# Mutating a minibinder against a Pseudomonas STAS domain protein

The target was a STAS domain-containing protein from Pseudomonas.

Target sequence: MSEIHSREEAGRFIAAVQGELNIYSAAQLKDELLAVLGGHQQLDIDLGGVEDFDSSGVQILLMLKREAQRQGRSLTFTQHAPSVREVLDLLNLVAELGDPLVIPLDAAGDRP

Starting minibinder: MSYDELLREEAYGPPLSDDPRGYEAFKEMVRRAVREGSDEERARAVLEVIREYGVDYNPLERIVYTRLAIHAAKRYRERERRERAGLPQ

Co-folded model of the target and the binder:
């Protein structure tokens, strides 16, 4: 079972994904998340409620980034649940699809 | 085990990208990557498939699908190794 719960905080629009983001939910979530993206110039996708995640889920994140770039919209993934982090780490995709608030500062340059 | 069966079992499903050549290209990426012995060689083989099929991947898509193909190739080889040794998988 997969649901998207939308909210607005401090002027930012947030779509929270709850449940499965995997091969079984991919087609449904693709359509729903694309519709949300198309309605907002800025969108945060909160992945904190994702209970199951696989390579199909990775493809959804990738497709959303491509579509946001194509449309000139701002898209950010946040709050990565353990299920999401585990898969991104296994595939060495944390730099590309990981939570920007968790990325170590030394990856961005020199440190004092 | 066929590559279609592997991809289904490893939850790779059909690619969700707009490129109509995506799924067949991905299968070929995995097939060629299986034959290589290092991740560097696997990545090179994958890039050749992308060029040959003319898949319109942006830089991020190229990175992601290359890593997915390498992971699938390693899973395929692991399953074949177990099968030759008589282990279920």
């Amino acid at each position: 079972m997969s649901e998207i719960h939308s909210r607005e905080e401090a002027g930012r629009f947030i779509a929270a994904v709850q449940g499965e983001l995997n091969i079984y939910s991919a087609a449904q979530l693709k359509d729903e998340l694309l519709a949300v993206l198309g309605g907002h110039q800025q969108l945060d996708i909160d992945l904190g409620g994702v209970e199951d995640f696989d390579s199909s889920g990775v493809q959804i994140l990738l497709m959303l980034k491509r579509e946001a770039q194509r449309q000139g919209r701002s898209l950010t993934f946040t709050q990565h649940a353990p299920s999401v982090r585990e898969v991104l780490d296994l595939l060495n995709l944390v730099a590309e699809l990981g939570d920007p608030l968790v990325i170590p500062l030394d990856a961005a340059g020199d440190r004092p | 085990m066929s590559y279609d069966e592997l991809l289904r079992e490893e939850a790779y499903g059909p690619p969700l990208s707009d490129d109509p050549r995506g799924y067949e290209a991905f299968k070929e990426m995995v097939r060629r990557a299986v034959r290589e012995g290092s991740d560097e060689e696997r990545a090179r083989a994958v890039l050749e498939v992308i060029r040959e099929y003319g898949v319109d991947y942006n830089p991020l898509e190229r990175i992601v699908y290359t890593r997915l193909a390498i992971h699938a190739a390693k899973r395929y080889r692991e399953r074949e190794r177990r099968e030759r040794a008589g282990l279920p998988q």

All structures and binding changes here were computed, not measured.

## Trial 1: Asp18Met and Ile63Val

Making Asp18Met and Ile63Val sent predicted binding sharply down from the starting design, the first incumbent. The binder's Asp18 had no consistent target contact, while Ile63, in its fourth helix, lay against target Glu96. The variant had no reliable pose, and neither mutation could be singled out.

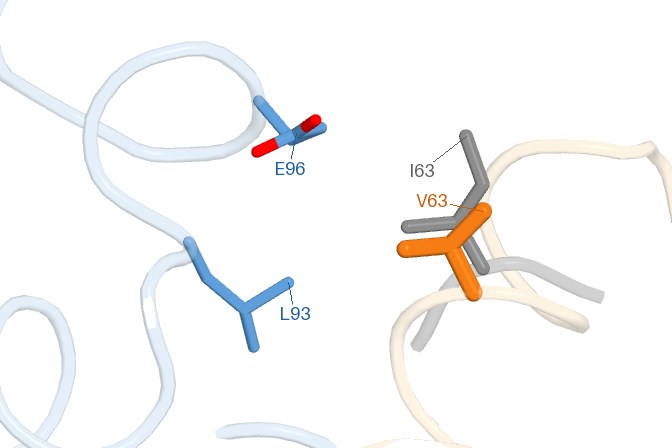
Ile63Val on the incumbent's pose near target Leu93 and Glu96, with the old side chain gray, the new one orange and target residues blue. Only one of the repeated predictions is pictured each time, with dashes for its possible hydrogen bonds; only those that persist from model to model count as bonds in the text.

## Trial 2: Leu68Gln

Leu68Gln was evaluated, and it badly hurt predicted binding. Leucine had rested against target Leu91, whereas glutamine hydrogen-bonded to the backbone of target Ser55. Binder Arg67 also lost touch with target Leu93. A polar bond was apparently poor compensation for hydrophobic packing.

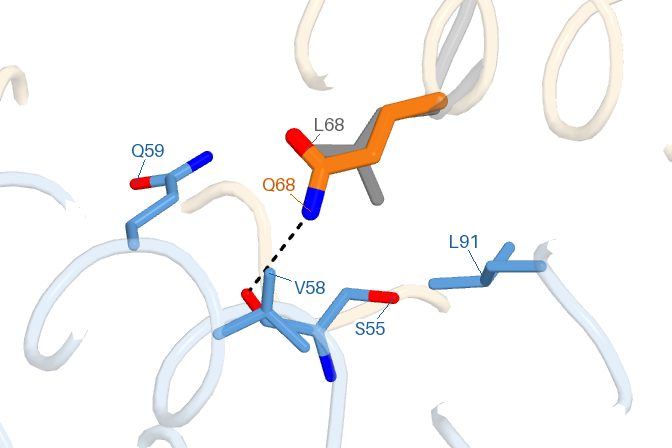
Leu68Gln with target Ser55, Val58, Gln59 and Leu91.

## Trial 3: Tyr12Phe and Gly13Tyr

Together, Tyr12Phe and Gly13Tyr were predicted to bind more tightly, and this variant became the incumbent. Loop residue 12 traded packing on target Ser55 for packing on Gln59. Where glycine had only grazed the target, Tyr13 covered Ala26 and Ala27 and took over residue 12's backbone hydrogen bond to Gln59. Binder Leu16 also reached target Lys30. Burying the small alanines plausibly helped, though this trial could not divide the credit.

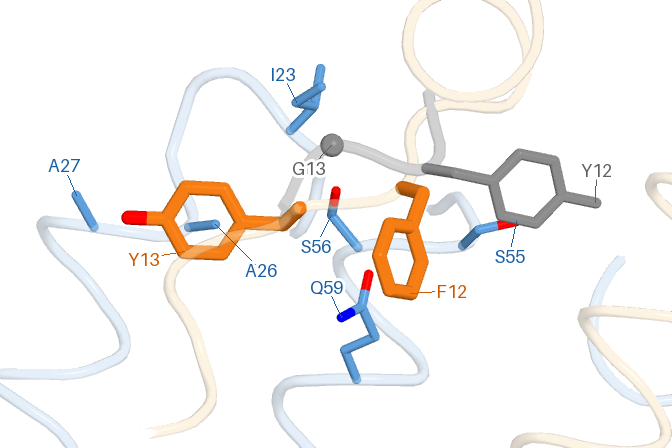
Tyr12Phe and Gly13Tyr with target Ala26, Ala27, Ser55 and Gln59.

## Trial 4: Glu10Leu

Next came Glu10Leu, and predicted affinity worsened. Both residues made the same backbone hydrogen bond to target Ser55, so the contacts did not explain the loss.

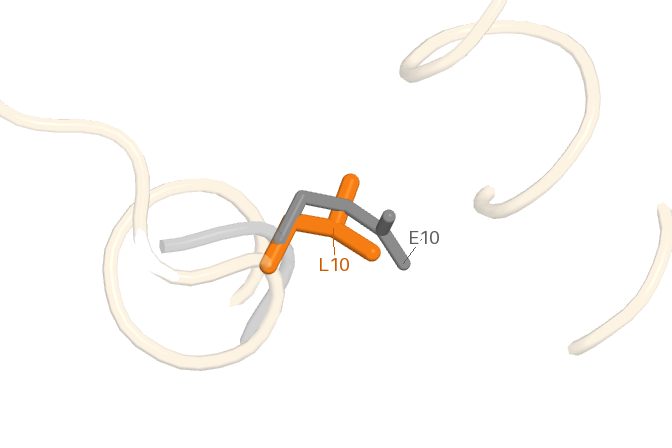
Glu10Leu, with no target residue close enough to draw.

## Trial 5: Tyr13Thr and Tyr57Ile

The binder was changed by Tyr13Thr and Tyr57Ile, and a large predicted impairment followed. Threonine lost the packing on target Ala26 and Ala27 and the backbone bond to Gln59, and binder residues 11, 16 and 65 shed contacts too. Residue 57 only skimmed target Arg66 in either form, making the missing Tyr13 ring the likelier cause.

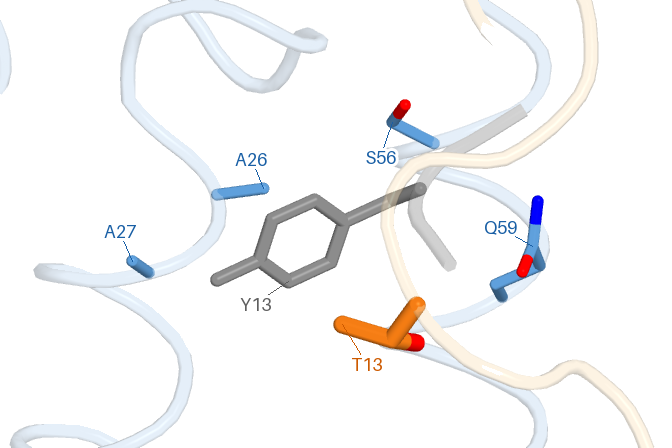
Tyr13Thr with target Ala26, Ala27, Ser56 and Gln59.

## Trial 6: Phe12Ser and Leu16Asp

With Phe12Ser and Leu16Asp, predicted binding fell steeply. Phe12 had leaned on target Gln59, and Leu16 on Lys30, Gln59 and Ile60. Making both small and polar presumably stripped the loop of nonpolar support, and no dependable pose emerged.

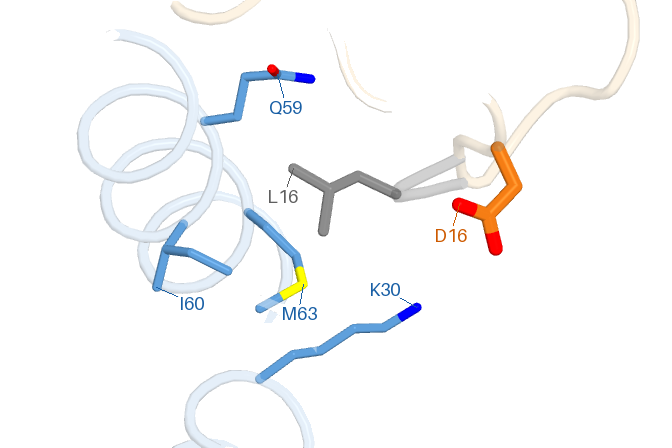
Leu16Asp on the incumbent's pose, near target Lys30, Gln59 and Ile60.

## Trial 7: Tyr13Gly

The reversion Tyr13Gly hurt computed binding. Glycine merely brushed target Ile23, giving up the alanine patch and the bond to Gln59, while binder Leu16 left target Lys30. With Phe12 retained, this isolated a contribution from Tyr13.

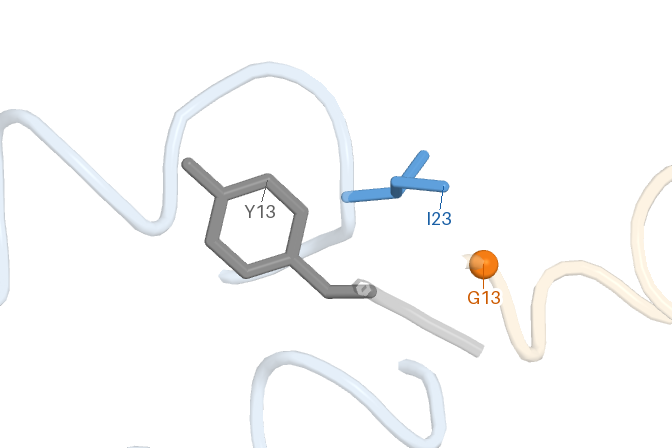
Tyr13Gly near target Ile23, with the earlier binder laid onto the new pose.

## Trial 8: Phe12Trp and Asn58Gln

The variant with Phe12Trp and Asn58Gln was expected to bind less tightly than the incumbent. Gln58 gained packing on target Arg66, but Trp12 lost it on Gln59. Binder Ala11 left target Ile23 and exchanged its hydrogen bonds to Ser56 for one to Ser55. The bulkier ring may have displaced the loop.

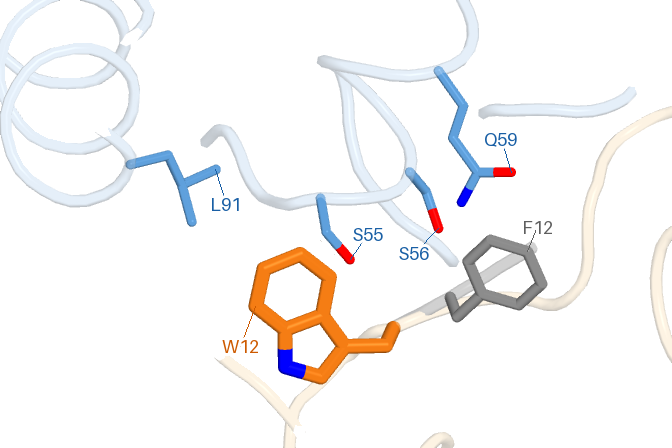
Phe12Trp with target Ser55, Ser56, Gln59 and Leu91.

## Trial 9: Asp56Gln and Glu61Tyr

For Asp56Gln with Glu61Tyr, predicted affinity worsened greatly. Both acids had formed salt bridges with target Arg66, and Glu61 had also nestled against Leu62. Removing both charges may explain why the variant could not be placed reliably.

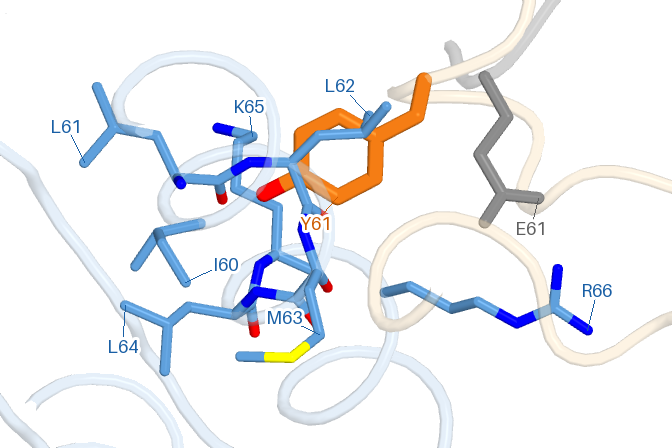
Glu61Tyr on the incumbent's pose, near target Leu62, Lys65 and Arg66.

## Trial 10: Glu10Arg and Arg67Leu

Introducing Glu10Arg and Arg67Leu severely impaired modelled binding. Glu10 had offered a backbone bond to target Ser55. Arg67 had hydrogen-bonded to the backbone of target Asn92, touched Leu93 and formed a salt bridge with Glu96. A leucine side chain can make neither polar interaction, but with the pose uncertain and residue 10's charge reversed, the cause stayed open.

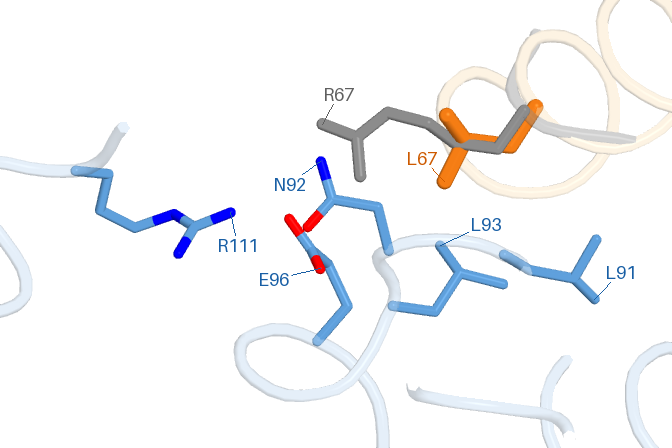
Arg67Leu on the incumbent's pose, near target Asn92, Leu93 and Glu96.

## Trial 11: Glu61Gln and Val64Tyr

Making Glu61Gln and Val64Tyr drove predicted binding far down. Glutamine removed the charge that had paired with target Arg66, while tyrosine may have been too large for valine's place against target Leu62 and Leu93. No trustworthy pose was available to check either idea.

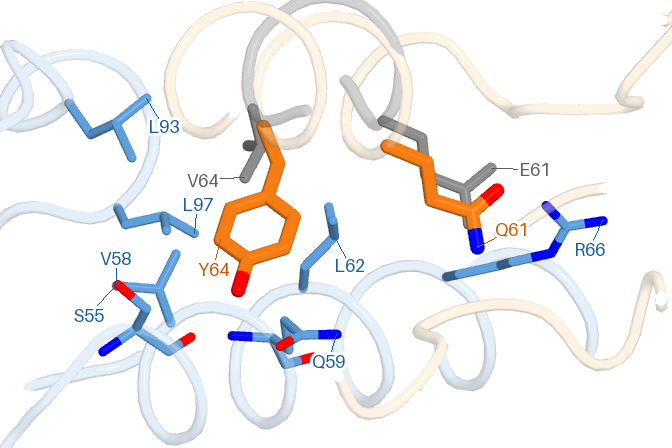
Glu61Gln and Val64Tyr on the incumbent's pose, near target Leu62, Arg66 and Leu93.

## Trial 12: Arg67Lys

Arg67Lys helped predicted binding and was carried forward. Lysine kept the bond to target Asn92's backbone, the contact with Leu93 and the salt bridge with Glu96. It added packing on Asn92, and binder Val64 reached target Glu96. The slimmer cation perhaps let the helix settle closer.

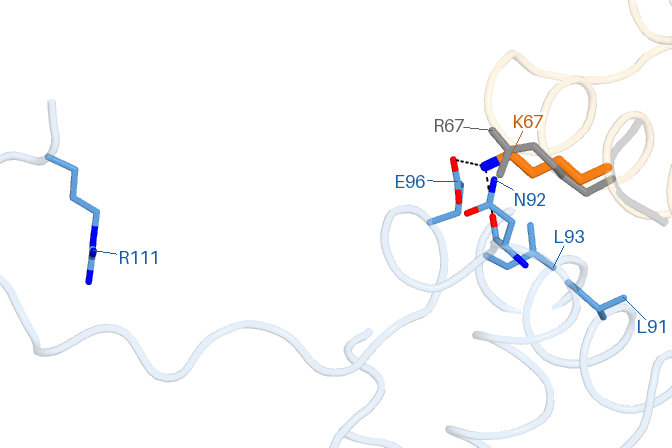
Arg67Lys with target Asn92, Leu93 and Glu96.

## Trial 13: Glu10Lys and Glu61Ala

The Glu10Lys and Glu61Ala variant was predicted to bind far less tightly, and its pose was unresolved. Alanine could not reproduce Glu61's salt bridge to target Arg66 and offered less surface to Leu62. Reversing the charge at binder position 10, beside target Ser55, may also have mattered.

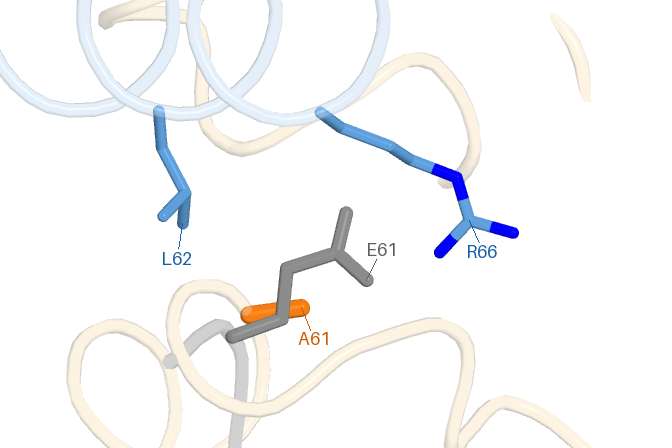
Glu61Ala on the incumbent's pose, near target Leu62 and Arg66.

## Trial 14: Ala11Met and Tyr65Trp

Ala11Met and Tyr65Trp came next, and predicted affinity worsened. Met11 still touched target Asp54 and bonded to Ser55, but lost Ile23 and the hydrogen bonds to Ser56. Trp65 kept packing on target Gln59 and Leu62 without tyrosine's hydrogen bond to Gln59. Either larger side chain could have disturbed the fit.

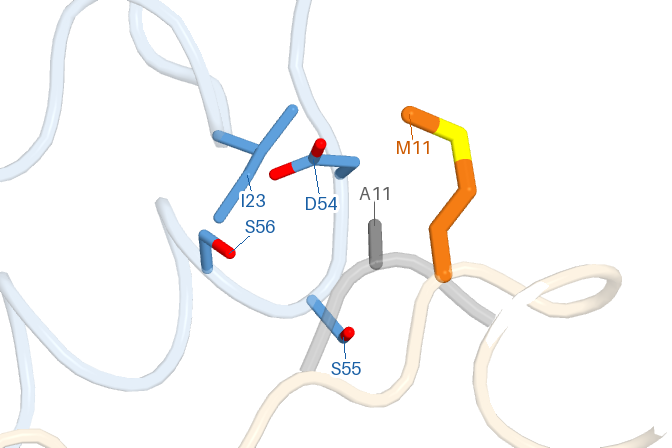
Ala11Met with target Ile23, Asp54, Ser55 and Ser56.

## Trial 15: Tyr13Arg and Asp56Gln

The binder received Tyr13Arg and Asp56Gln, and modelled binding was impaired. Arg13 still met target Ile23 but abandoned Ala26, Ala27 and the bond to Gln59. Gln56 lost both the salt bridge and the backbone bond to target Arg66. Both losses plausibly contributed.

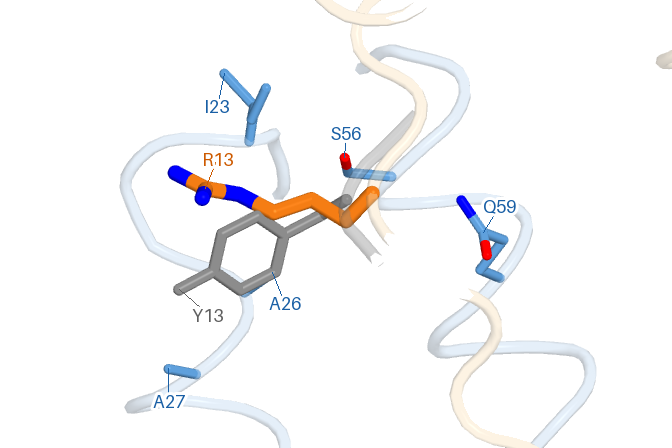
Tyr13Arg with target Ile23, Ala26, Ala27 and Gln59.

## Trial 16: Phe12Ser

With Phe12Ser alone, predicted binding dropped sharply. Serine scarcely reached target Gln59, where the ring had rested. Neighboring binder Ala11 lost its packing on target Ile23 and Asp54 and its backbone-to-backbone bond with Ser56, suggesting that the ring helped position the loop.

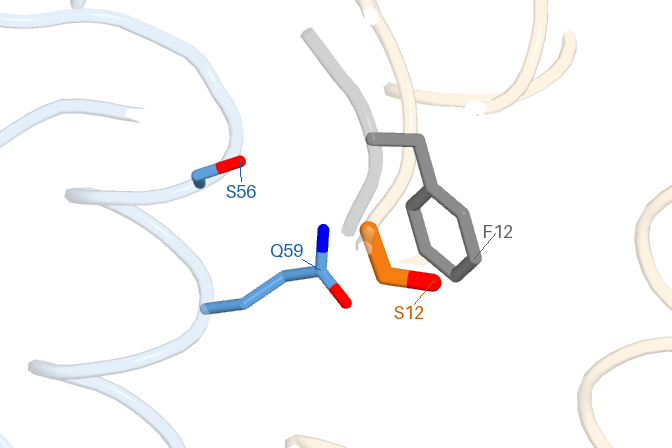
Phe12Ser with target Ser56 and Gln59.

## Trial 17: Leu16Phe and Asn58Ser

Leu16Phe with Asn58Ser neither helped nor hurt predicted binding appreciably, so the incumbent stayed. Phe16 added target Ala26 and Ile60 to leucine's contacts with Lys30 and Gln59, while binder Phe12 shifted from target Gln59 to Ser55. Residue 58 remained peripheral. Extra contacts brought no evident gain.

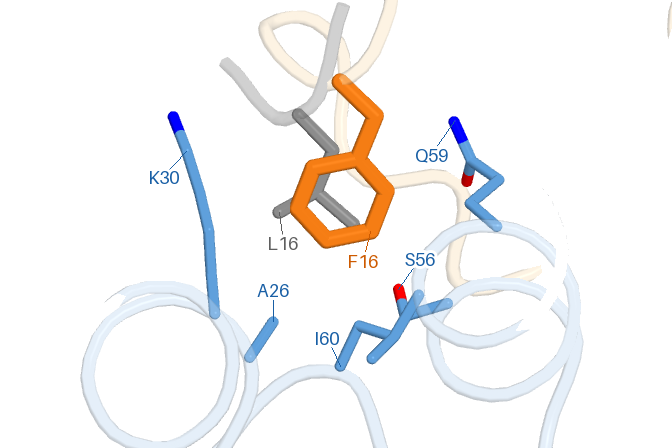
Leu16Phe with target Ala26, Lys30, Gln59 and Ile60.

## Trial 18: Pro15Asp and Asp18Glu

The variant carrying Pro15Asp and Asp18Glu was predicted to bind more tightly and became the incumbent. Pro15's backbone hydrogen bond to target Lys30 disappeared, and neither new loop residue contacted the target consistently. The contacts left this gain unexplained.

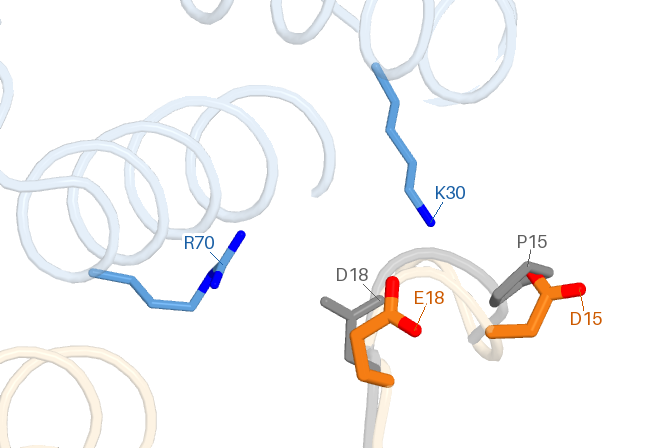
Pro15Asp and Asp18Glu with target Lys30 and Arg70.

## Trial 19: Val55Leu and Lys67Arg

With Val55Leu and Lys67Arg, predicted affinity was roughly maintained, and the incumbent was kept. Residue 55 made no lasting target contact in either form. Arg67 retained target Asn92 and Leu93 but lacked the Glu96 salt bridge, and binder Leu68 lost target Val58. Lysine's earlier advantage may therefore depend on context.

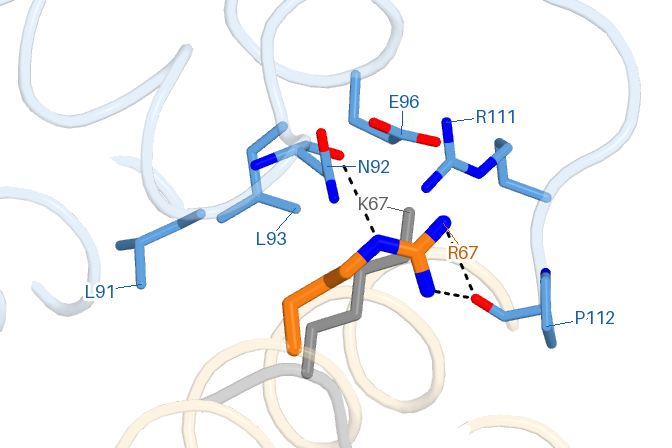
Lys67Arg with target Asn92, Leu93 and Glu96.

## What this target wants from a binder

The best design carried Tyr12Phe, Gly13Tyr, Pro15Asp, Asp18Glu and Arg67Lys. It was predicted to bind far better than the start, with a confidently modelled interface.

Final sequence: MSYDELLREEAFYPDLSEDPRGYEAFKEMVRRAVREGSDEERARAVLEVIREYGVDYNPLERIVYTKLAIHAAKRYRERERRERAGLPQ

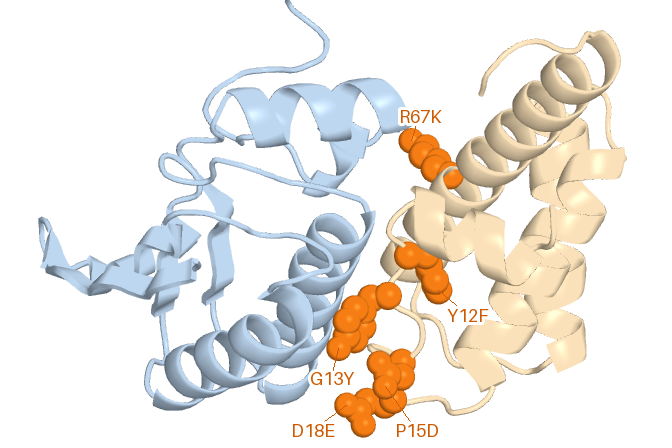
The final complex, with the target pale blue, the binder pale orange and side chains that differ from the start as orange spheres.

In the binder's loop, the predictions favored a small Ala11 whose backbone bonded to target Ser56, Tyr13 over target Ala26 and Ala27, and a hydrophobic residue 16 against target Lys30 and Gln59. They also favored Phe12, perhaps as loop support, since it was not a clear contact in the final model.

Along the fourth helix, they favored nonpolar packing: binder Leu60, Val64 and Tyr65 on target Leu62, Leu68 on target Val58 and Leu91, and His71 on target Leu90 and Leu91. Complementary charges flanked this patch, with binder Asp56 and Glu61 facing target Arg66, and binder Lys67 facing target Glu96.

The clearest mutations to avoid in these predictions were serine at binder position 12, glycine at 13, glutamine at 68 and leucine in place of Glu10. Neutralizing residues 56, 61 or 67 and enlarging 11, 12, 64 or 65 also fared poorly, but those changes were tested only alongside another mutation.